# Mutating a minibinder against a TetR family protein

The target was a TetR family transcriptional regulator C-terminal domain-containing protein from Bacteroidota.

Target sequence: MNQFKELLERSEQPIELIKNFFLGIADEGEKSHKKGCIVANTIVEMTFVDEDLEKEAAQILKDTEALYTNTIISEQRKGNLQSAISADVLGKHLITLWCGINSSRRIYPDRNILHQQIELQLQILQ

Starting binder sequence: SSESLAEVIRALLKLLMFAFFADGDAINEIVDDAQRALKRYLRDEERAAKLQEALDGMRSDNPDERRRAMNRLYELLRDMLAEARERRRR

The predicted pose of the binder on its target:
Amino acid sequence: MNQFKELLERSEQPIELIKNFFLGIADEGEKSHKKGCIVANTIVEMTFVDEDLEKEAAQILKDTEALYTNTIISEQRKGNLQSAISADVLGKHLITLWCGINSSRRIYPDRNILHQQIELQLQILQ
Amino acid sequence: SSESLAEVIRALLKLLMFAFFADGDAINEIVDDAQRALKRYLRDEERAAKLQEALDGMRSDNPDERRRAMNRLYELLRDMLAEARERRRR
Repeated sequence: MNQFKELLERSEQPIELIKNFFLGIADEGEKSHKKGCIVANTIVEMTFVDEDLEKEAAQILKDTEALYTNTIISEQRKGNLQSAISADVLGKHLITLWCGINSSRRIYPDRNILHQQIELQLQILQ
Repeated sequence: SSESLAEVIRALLKLLMFAFFADGDAINEIVDDAQRALKRYLRDEERAAKLQEALDGMRSDNPDERRRAMNRLYELLRDMLAEARERRRR
């Protein structure tokens, strides 16, 4: 069972839990920032090299997207999320943000810079 | 076999992606999944021993030890991916 899925399902405020996951990236050390995200890196490195490993890495991101999308659907139904943007689009946006932040943390390994950028990008989850 | 290598790689990718968000109890379940996959991986006894040692470190109550274990797993996984890349070129 995916422990991330269970954390989201049990949370009284799952949108805040998601936001805290992203904000936590800023708090990691400089060595971790330089490494980025190994899942995203594996997709790039295995393209045209090992289709099975590329698909495994891509599936992890797709599964995470589905968790975000399903959480957003539930919170929109409850009236806890005011955005008019569809849950499908918001879920994909969060994956785009994940990949983008994990690339930019390699360039700007500074907690305050990353925290401000992540907060800005998370405003879409009003 | 190649299936068991892919299963270990998949478990390590999940661990490294989600360990950042997990607390101690959630980490133990993710580590359990990786250790089950590792039991079927008999290709390289030295690597399997290093993976097991690092997975044990992920269970530590000490955040510095967990961080060091994560770095070891990252490096071991990078080696495994590089090996897979070399085999496909043959």

All structures and binding effects described here were computed, not measured.

## 1. Y74H

Y74H scored below the starting design, which remained the template. On binder helix 4, Y74 had rested against target K35 and I38. The smaller, more polar histidine may have covered them less well, but the variant could not be placed reliably on the target.

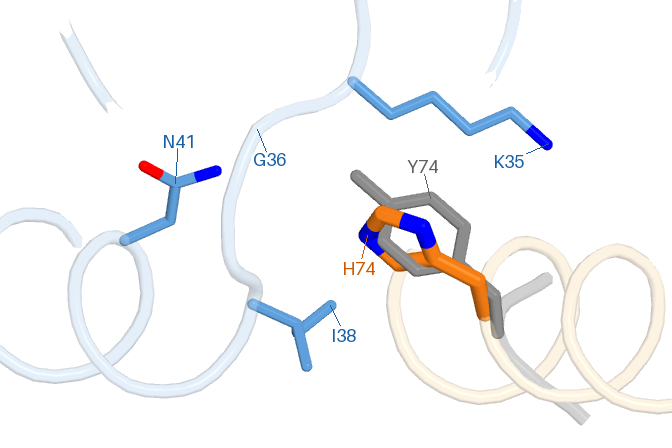
Y74H near target K35 and I38, with the old side chain gray, the new one orange and target residues blue. In every panel, a dashed line is a polar contact in that particular model; the text goes by what most predictions agree on, which may be fewer bonds.

## 2. L13D + F20W

L13D + F20W brought a predicted loss and was dropped. On binder helix 1, L13 had nestled among target I38, V39, T42, A57 and I60, while binder F20 met target G24 and E28. No dependable complex emerged. Burying a charge in that largely nonpolar patch was probably costly, though the tryptophan may have contributed.

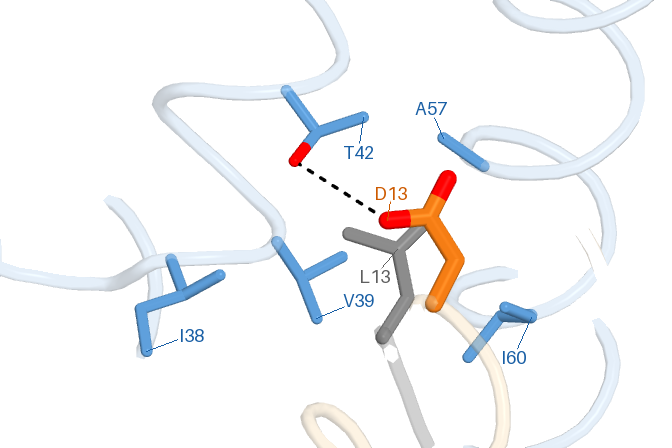
L13D among target I38, V39, T42, A57 and I60.

## 3. K14L + F20Y

K14L + F20Y came out about level, leaving the template unchanged. Binder position 14 traded target I60 for M1, and the new tyrosine kept only target E28. The binder shifted, losing contacts with target I38 and A57 but adding others with T42 and M46, changes that may have offset each other.

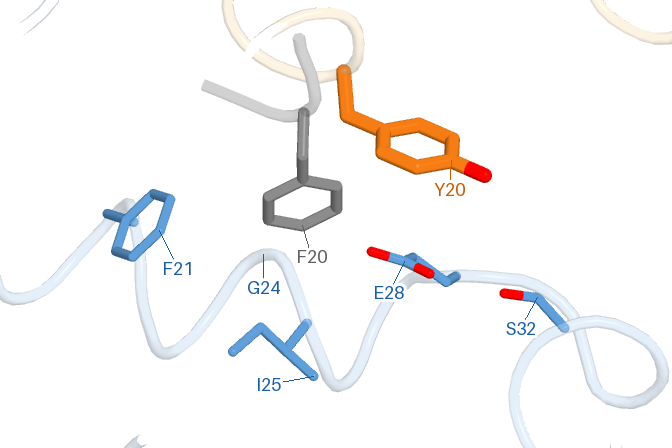
F20Y beside target G24, I25 and E28.

## 4. F21Y

F21Y made little predicted difference and was not kept. The helix 1 ring stayed against target F21, exchanged target W98 for F4, and hydrogen-bonded to target Y68. A hydroxyl must shed water to enter an interface, which may have cancelled the bond's benefit.

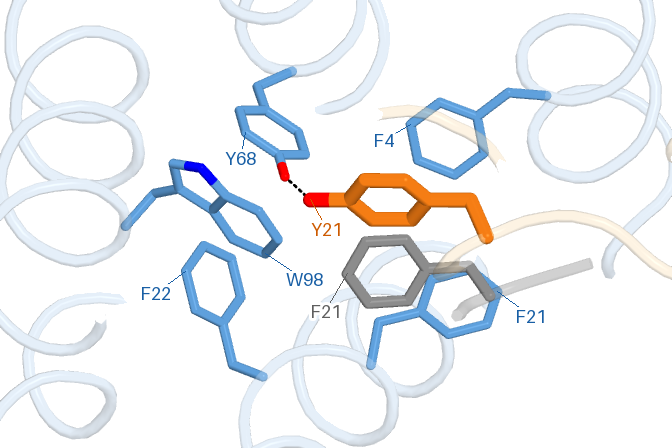
F21Y with target F4, F21, Y68 and W98.

## 5. E29S + N71S

E29S + N71S roughly tied with the template, which was retained. On binder helix 2, serine preserved hydrogen bonding to target Q3 and removed a negative charge near target E6. On helix 4, the other serine lost the hydrogen bond to target K35, possibly balancing that relief.

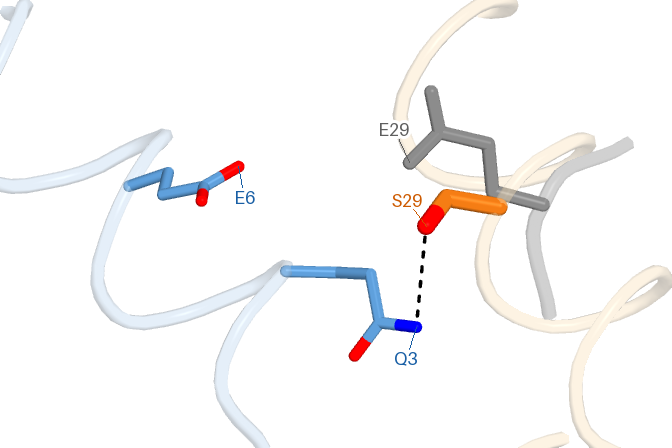
E29S near target Q3 and E6.

## 6. M17R + L81V

The modelled interface deteriorated with M17R + L81V, so the template stood. Binder M17 had lain among target V39, L61, T64 and W98, and binder L81 against target M46. The new arrangement was uncertain, but arginine's charge plausibly suited that pocket poorly, and valine offered less reach.

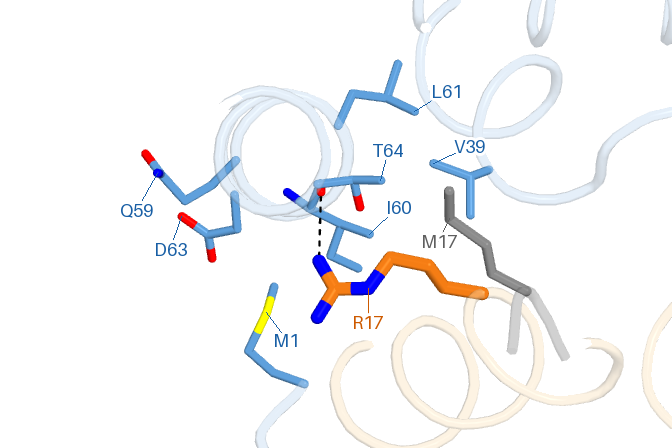
M17R with target V39, I60, L61 and T64.

## 7. M17H

M17H scored far above the template and replaced it. Histidine kept contact with target V39 and W98, exchanged L61 for I60, and hydrogen-bonded to T64. Nearby, binder F20 gained target F21 and W98, although binder L13 lost target A57 and I60. A compact ring with polar nitrogens seemed to suit a hydrophobic pocket containing a threonine hydroxyl.

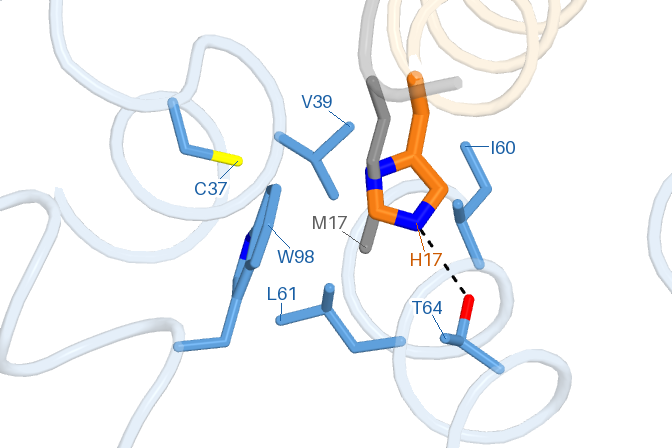
M17H among target V39, I60, T64 and W98.

## 8. A6T + F21Y

A6T + F21Y gave a large predicted gain, and both mutations joined M17H in the template. On binder helix 1, threonine settled against target L53, which alanine had only grazed. The tyrosine again gave up target W98 and hydrogen-bonded to Y68. F21Y alone had been neutral on the starting design, so the gain could have come from the threonine, the pairing or the new H17 background.

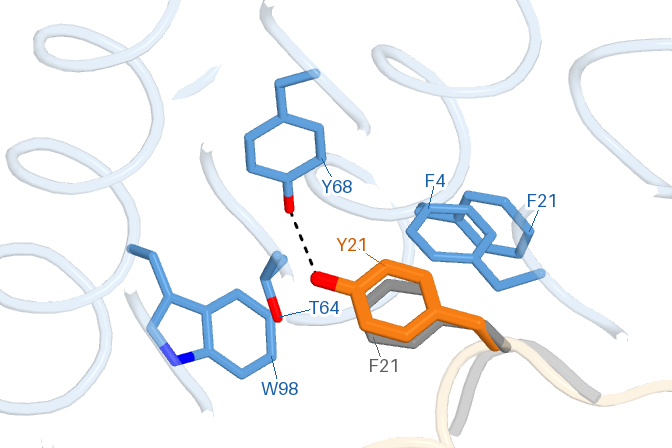
F21Y beside target F4, F21, T64, Y68 and W98.

## 9. A22L

A22L left the prediction essentially unchanged and was set aside. This binder loop position had lacked a steady partner, whereas leucine reached target Q3, F4 and L7. Meanwhile, binder F18 lost target I60, so the added contact may have been merely a trade.

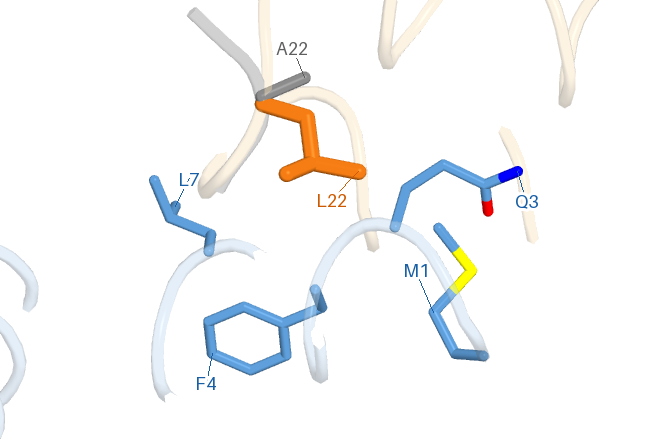
A22L near target Q3, F4 and L7.

## 10. A26H

A26H scored on a par with the template and was not adopted. Alanine and histidine both leaned on target Q3 from binder helix 2, and the larger side chain found no new partner.

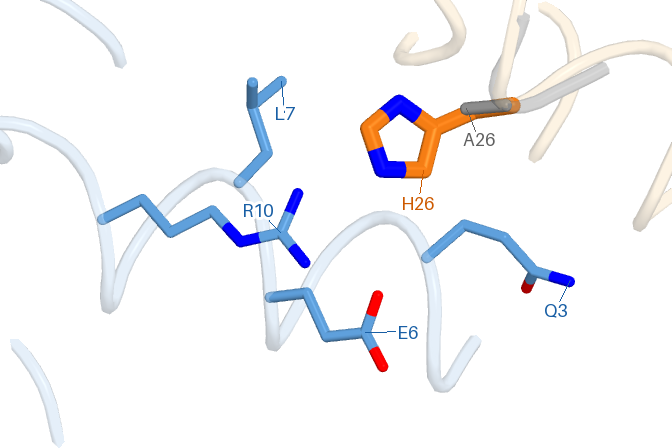
A26H beside target Q3, E6 and L7.

## 11. D25R + I30V

D25R + I30V came out behind in the prediction and was discarded. On binder helix 2, position 25 made no lasting target contact before or after, while the shorter valine lost target Q3. Binder F20 also lost target I25 and W98, suggesting a disturbance that spread to helix 1.

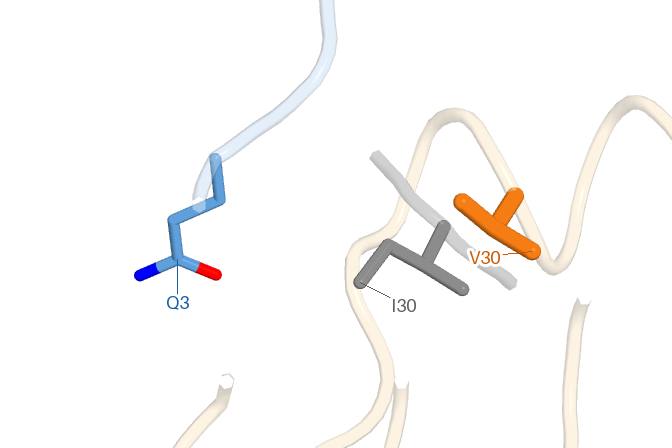
I30V near target Q3.

## 12. E29N + N71W

A large predicted loss ruled out E29N + N71W. Binder position 29 still touched target Q3, while tryptophan replaced the hydrogen bond to target K35 with contact against K31 and K35. Variant 5 had tolerated losing that bond, so tryptophan's bulk was a possible cause, though the contacts did not settle it.

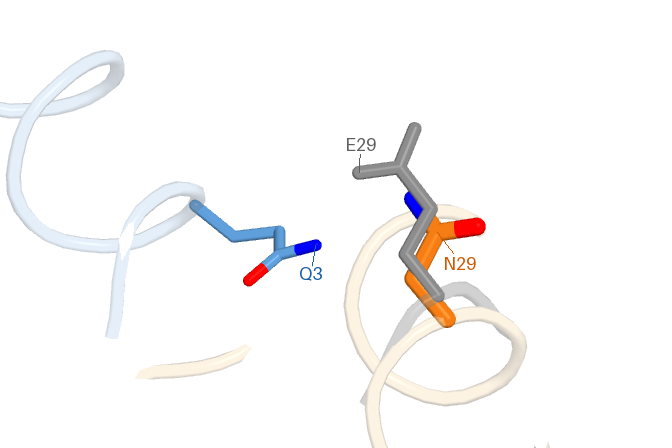
E29N next to target Q3.

## 13. L13I + R88M

L13I + R88M scored far below the template. Isoleucine, which branches closer to the backbone, exchanged target I38 for I60, and binder R78 also lost target I38. Near the end of binder helix 4, methionine kept target V49 but could not preserve the salt bridge to D50. Either altered shape or lost charge pairing could have been responsible.

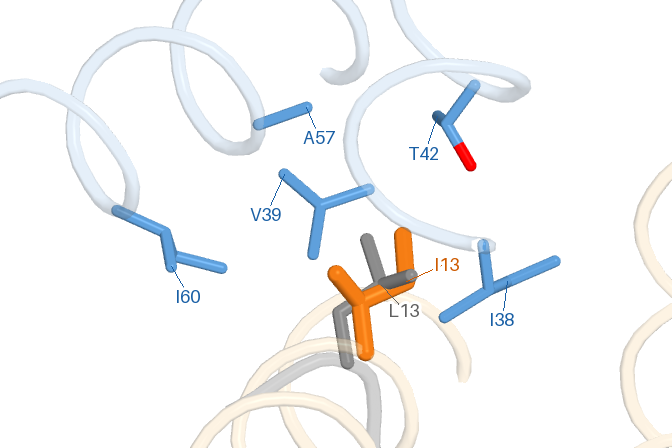
L13I among target I38, V39, T42 and I60.

## 14. L13V + L81W

With L13V + L81W, the modelled interface deteriorated sharply. Valine retained target T42 but lost I38 and V39. Tryptophan spread beyond target I38 and M46 onto N41, T42 and E45, while binder R78 lost its salt bridge to target E45. New contacts, including a salt bridge from binder K14 to target E56, apparently could not replace the original fit.

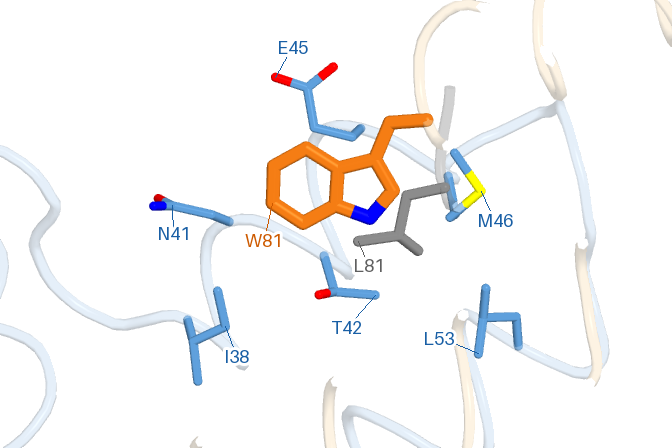
L81W with target I38, N41, T42, E45 and M46.

## 15. L13A + K14S

L13A + K14S fell far behind in the prediction. Binder L13 had covered target I38, V39 and T42, and binder K14 had touched target I60. The variant had no trustworthy placement, but shortening both side chains probably removed nonpolar surface that seated helix 1.

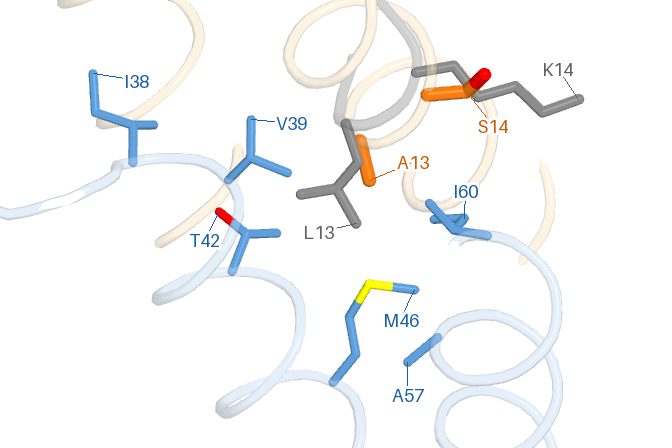
L13A + K14S near target I38, V39, T42 and I60.

## 16. K14W + A84Q

K14W + A84Q scored below the template. Tryptophan added target M1 and D63 to the existing I60 contact, and glutamine on binder helix 4 hydrogen-bonded to target D50 and met L53. Binder R78 lost target I38, but otherwise the contacts offered little explanation for the decline.

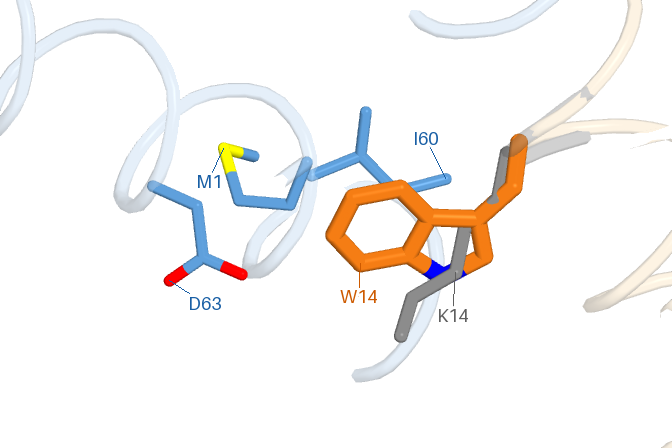
K14W beside target M1, I60 and D63.

## 17. Y21F + Y74H

The prediction held steady for Y21F + Y74H, and the template stayed. Phenylalanine surrendered the hydrogen bond to target Y68 and regained W98, while histidine maintained contact with target K35 and I38. Y74H alone had been unfavorable in variant 1, so its effect seemed to depend on the surrounding sequence.

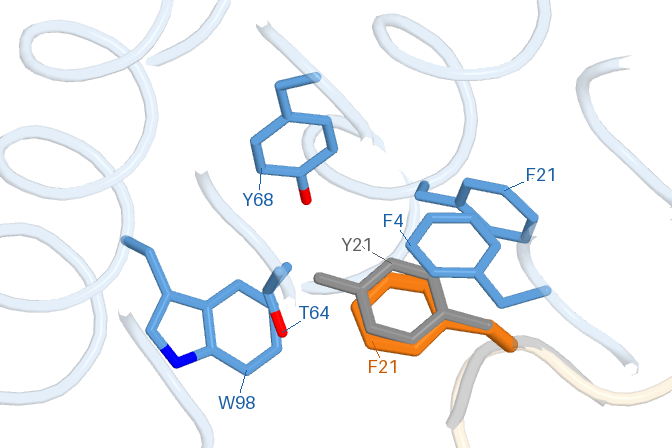
Y21F with target F4, F21, Y68 and W98.

## 18. I30V + R85E

I30V + R85E produced a large predicted loss. Valine only brushed target Q3, while glutamate on binder helix 4 kept arginine's contact with target V49. Reversing the charge near acidic target residues such as E45 may have hurt, but I30V had also appeared in an earlier loss, and neither mutation was tested alone.

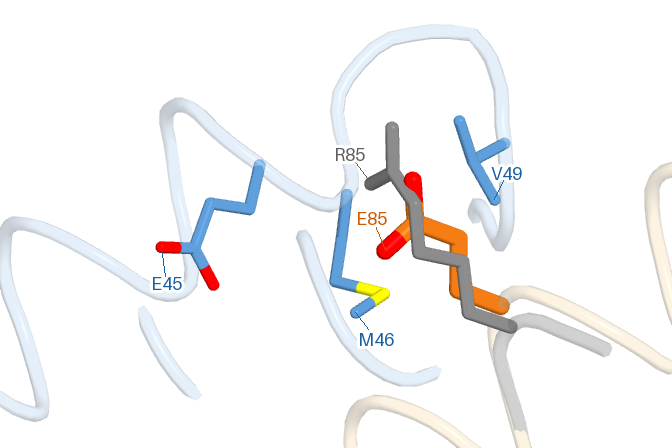
R85E near target E45, M46 and V49.

## 19. R78L + L81F

R78L + L81F came out far behind the template in the prediction. On binder helix 4, leucine forfeited the salt bridge to target E45 and most contact with I38. Phenylalanine kept target I38 and M46 and added T42. As in variant 14, a larger residue at binder position 81 accompanied a broken salt bridge, so their effects could not be separated.

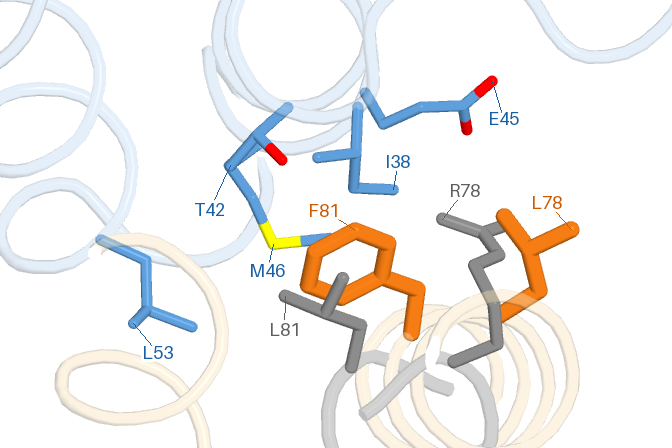
R78L + L81F with target I38, T42, E45 and M46.

## The final design and what the predictions favor

The best design was variant 8, carrying A6T + M17H + F21Y. It scored far above the start, and its interface was predicted with confidence.

Final binder sequence: SSESLTEVIRALLKLLHFAFYADGDAINEIVDDAQRALKRYLRDEERAAKLQEALDGMRSDNPDERRRAMNRLYELLRDMLAEARERRRR

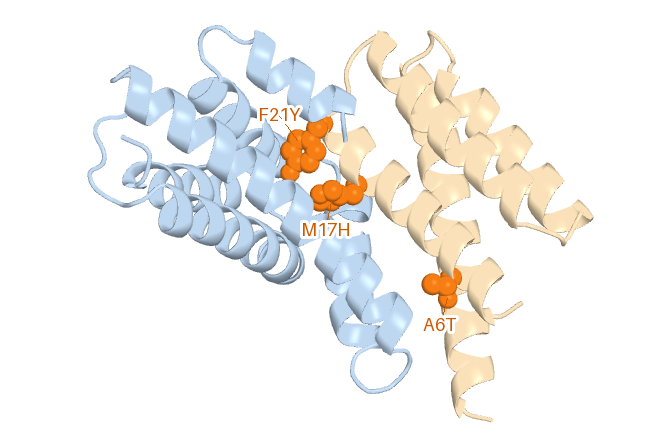
The final complex, with the target pale blue, the binder pale orange and the side chains changed by A6T + M17H + F21Y as orange spheres.

The predictions favor an interface carried by binder helices 1 and 4. On helix 1, they favor leucine at 13 against target I38, V39 and T42, and histidine at 17 bonding to target T64, the only mutation that gave a gain alone. Aromatic rings at binder positions 18, 20 and 21 cover target F4, F21 and W98. Threonine at 6 with tyrosine at 21 is favored as a pair, although the tyrosine's hydrogen bond appears dispensable.

On binder helix 4, the predictions favor a ring at 74, leucine at 81, and arginines at 78, 85 and 88 along target E45, V49 and D50. They disfavor replacing binder L13, L81 or those arginines, shortening I30, or introducing R17 or W71, though all of these warnings come from paired mutations. Extra bulk often added contacts without a predicted gain, so matching shape and polarity appears to matter more than touching more of the target.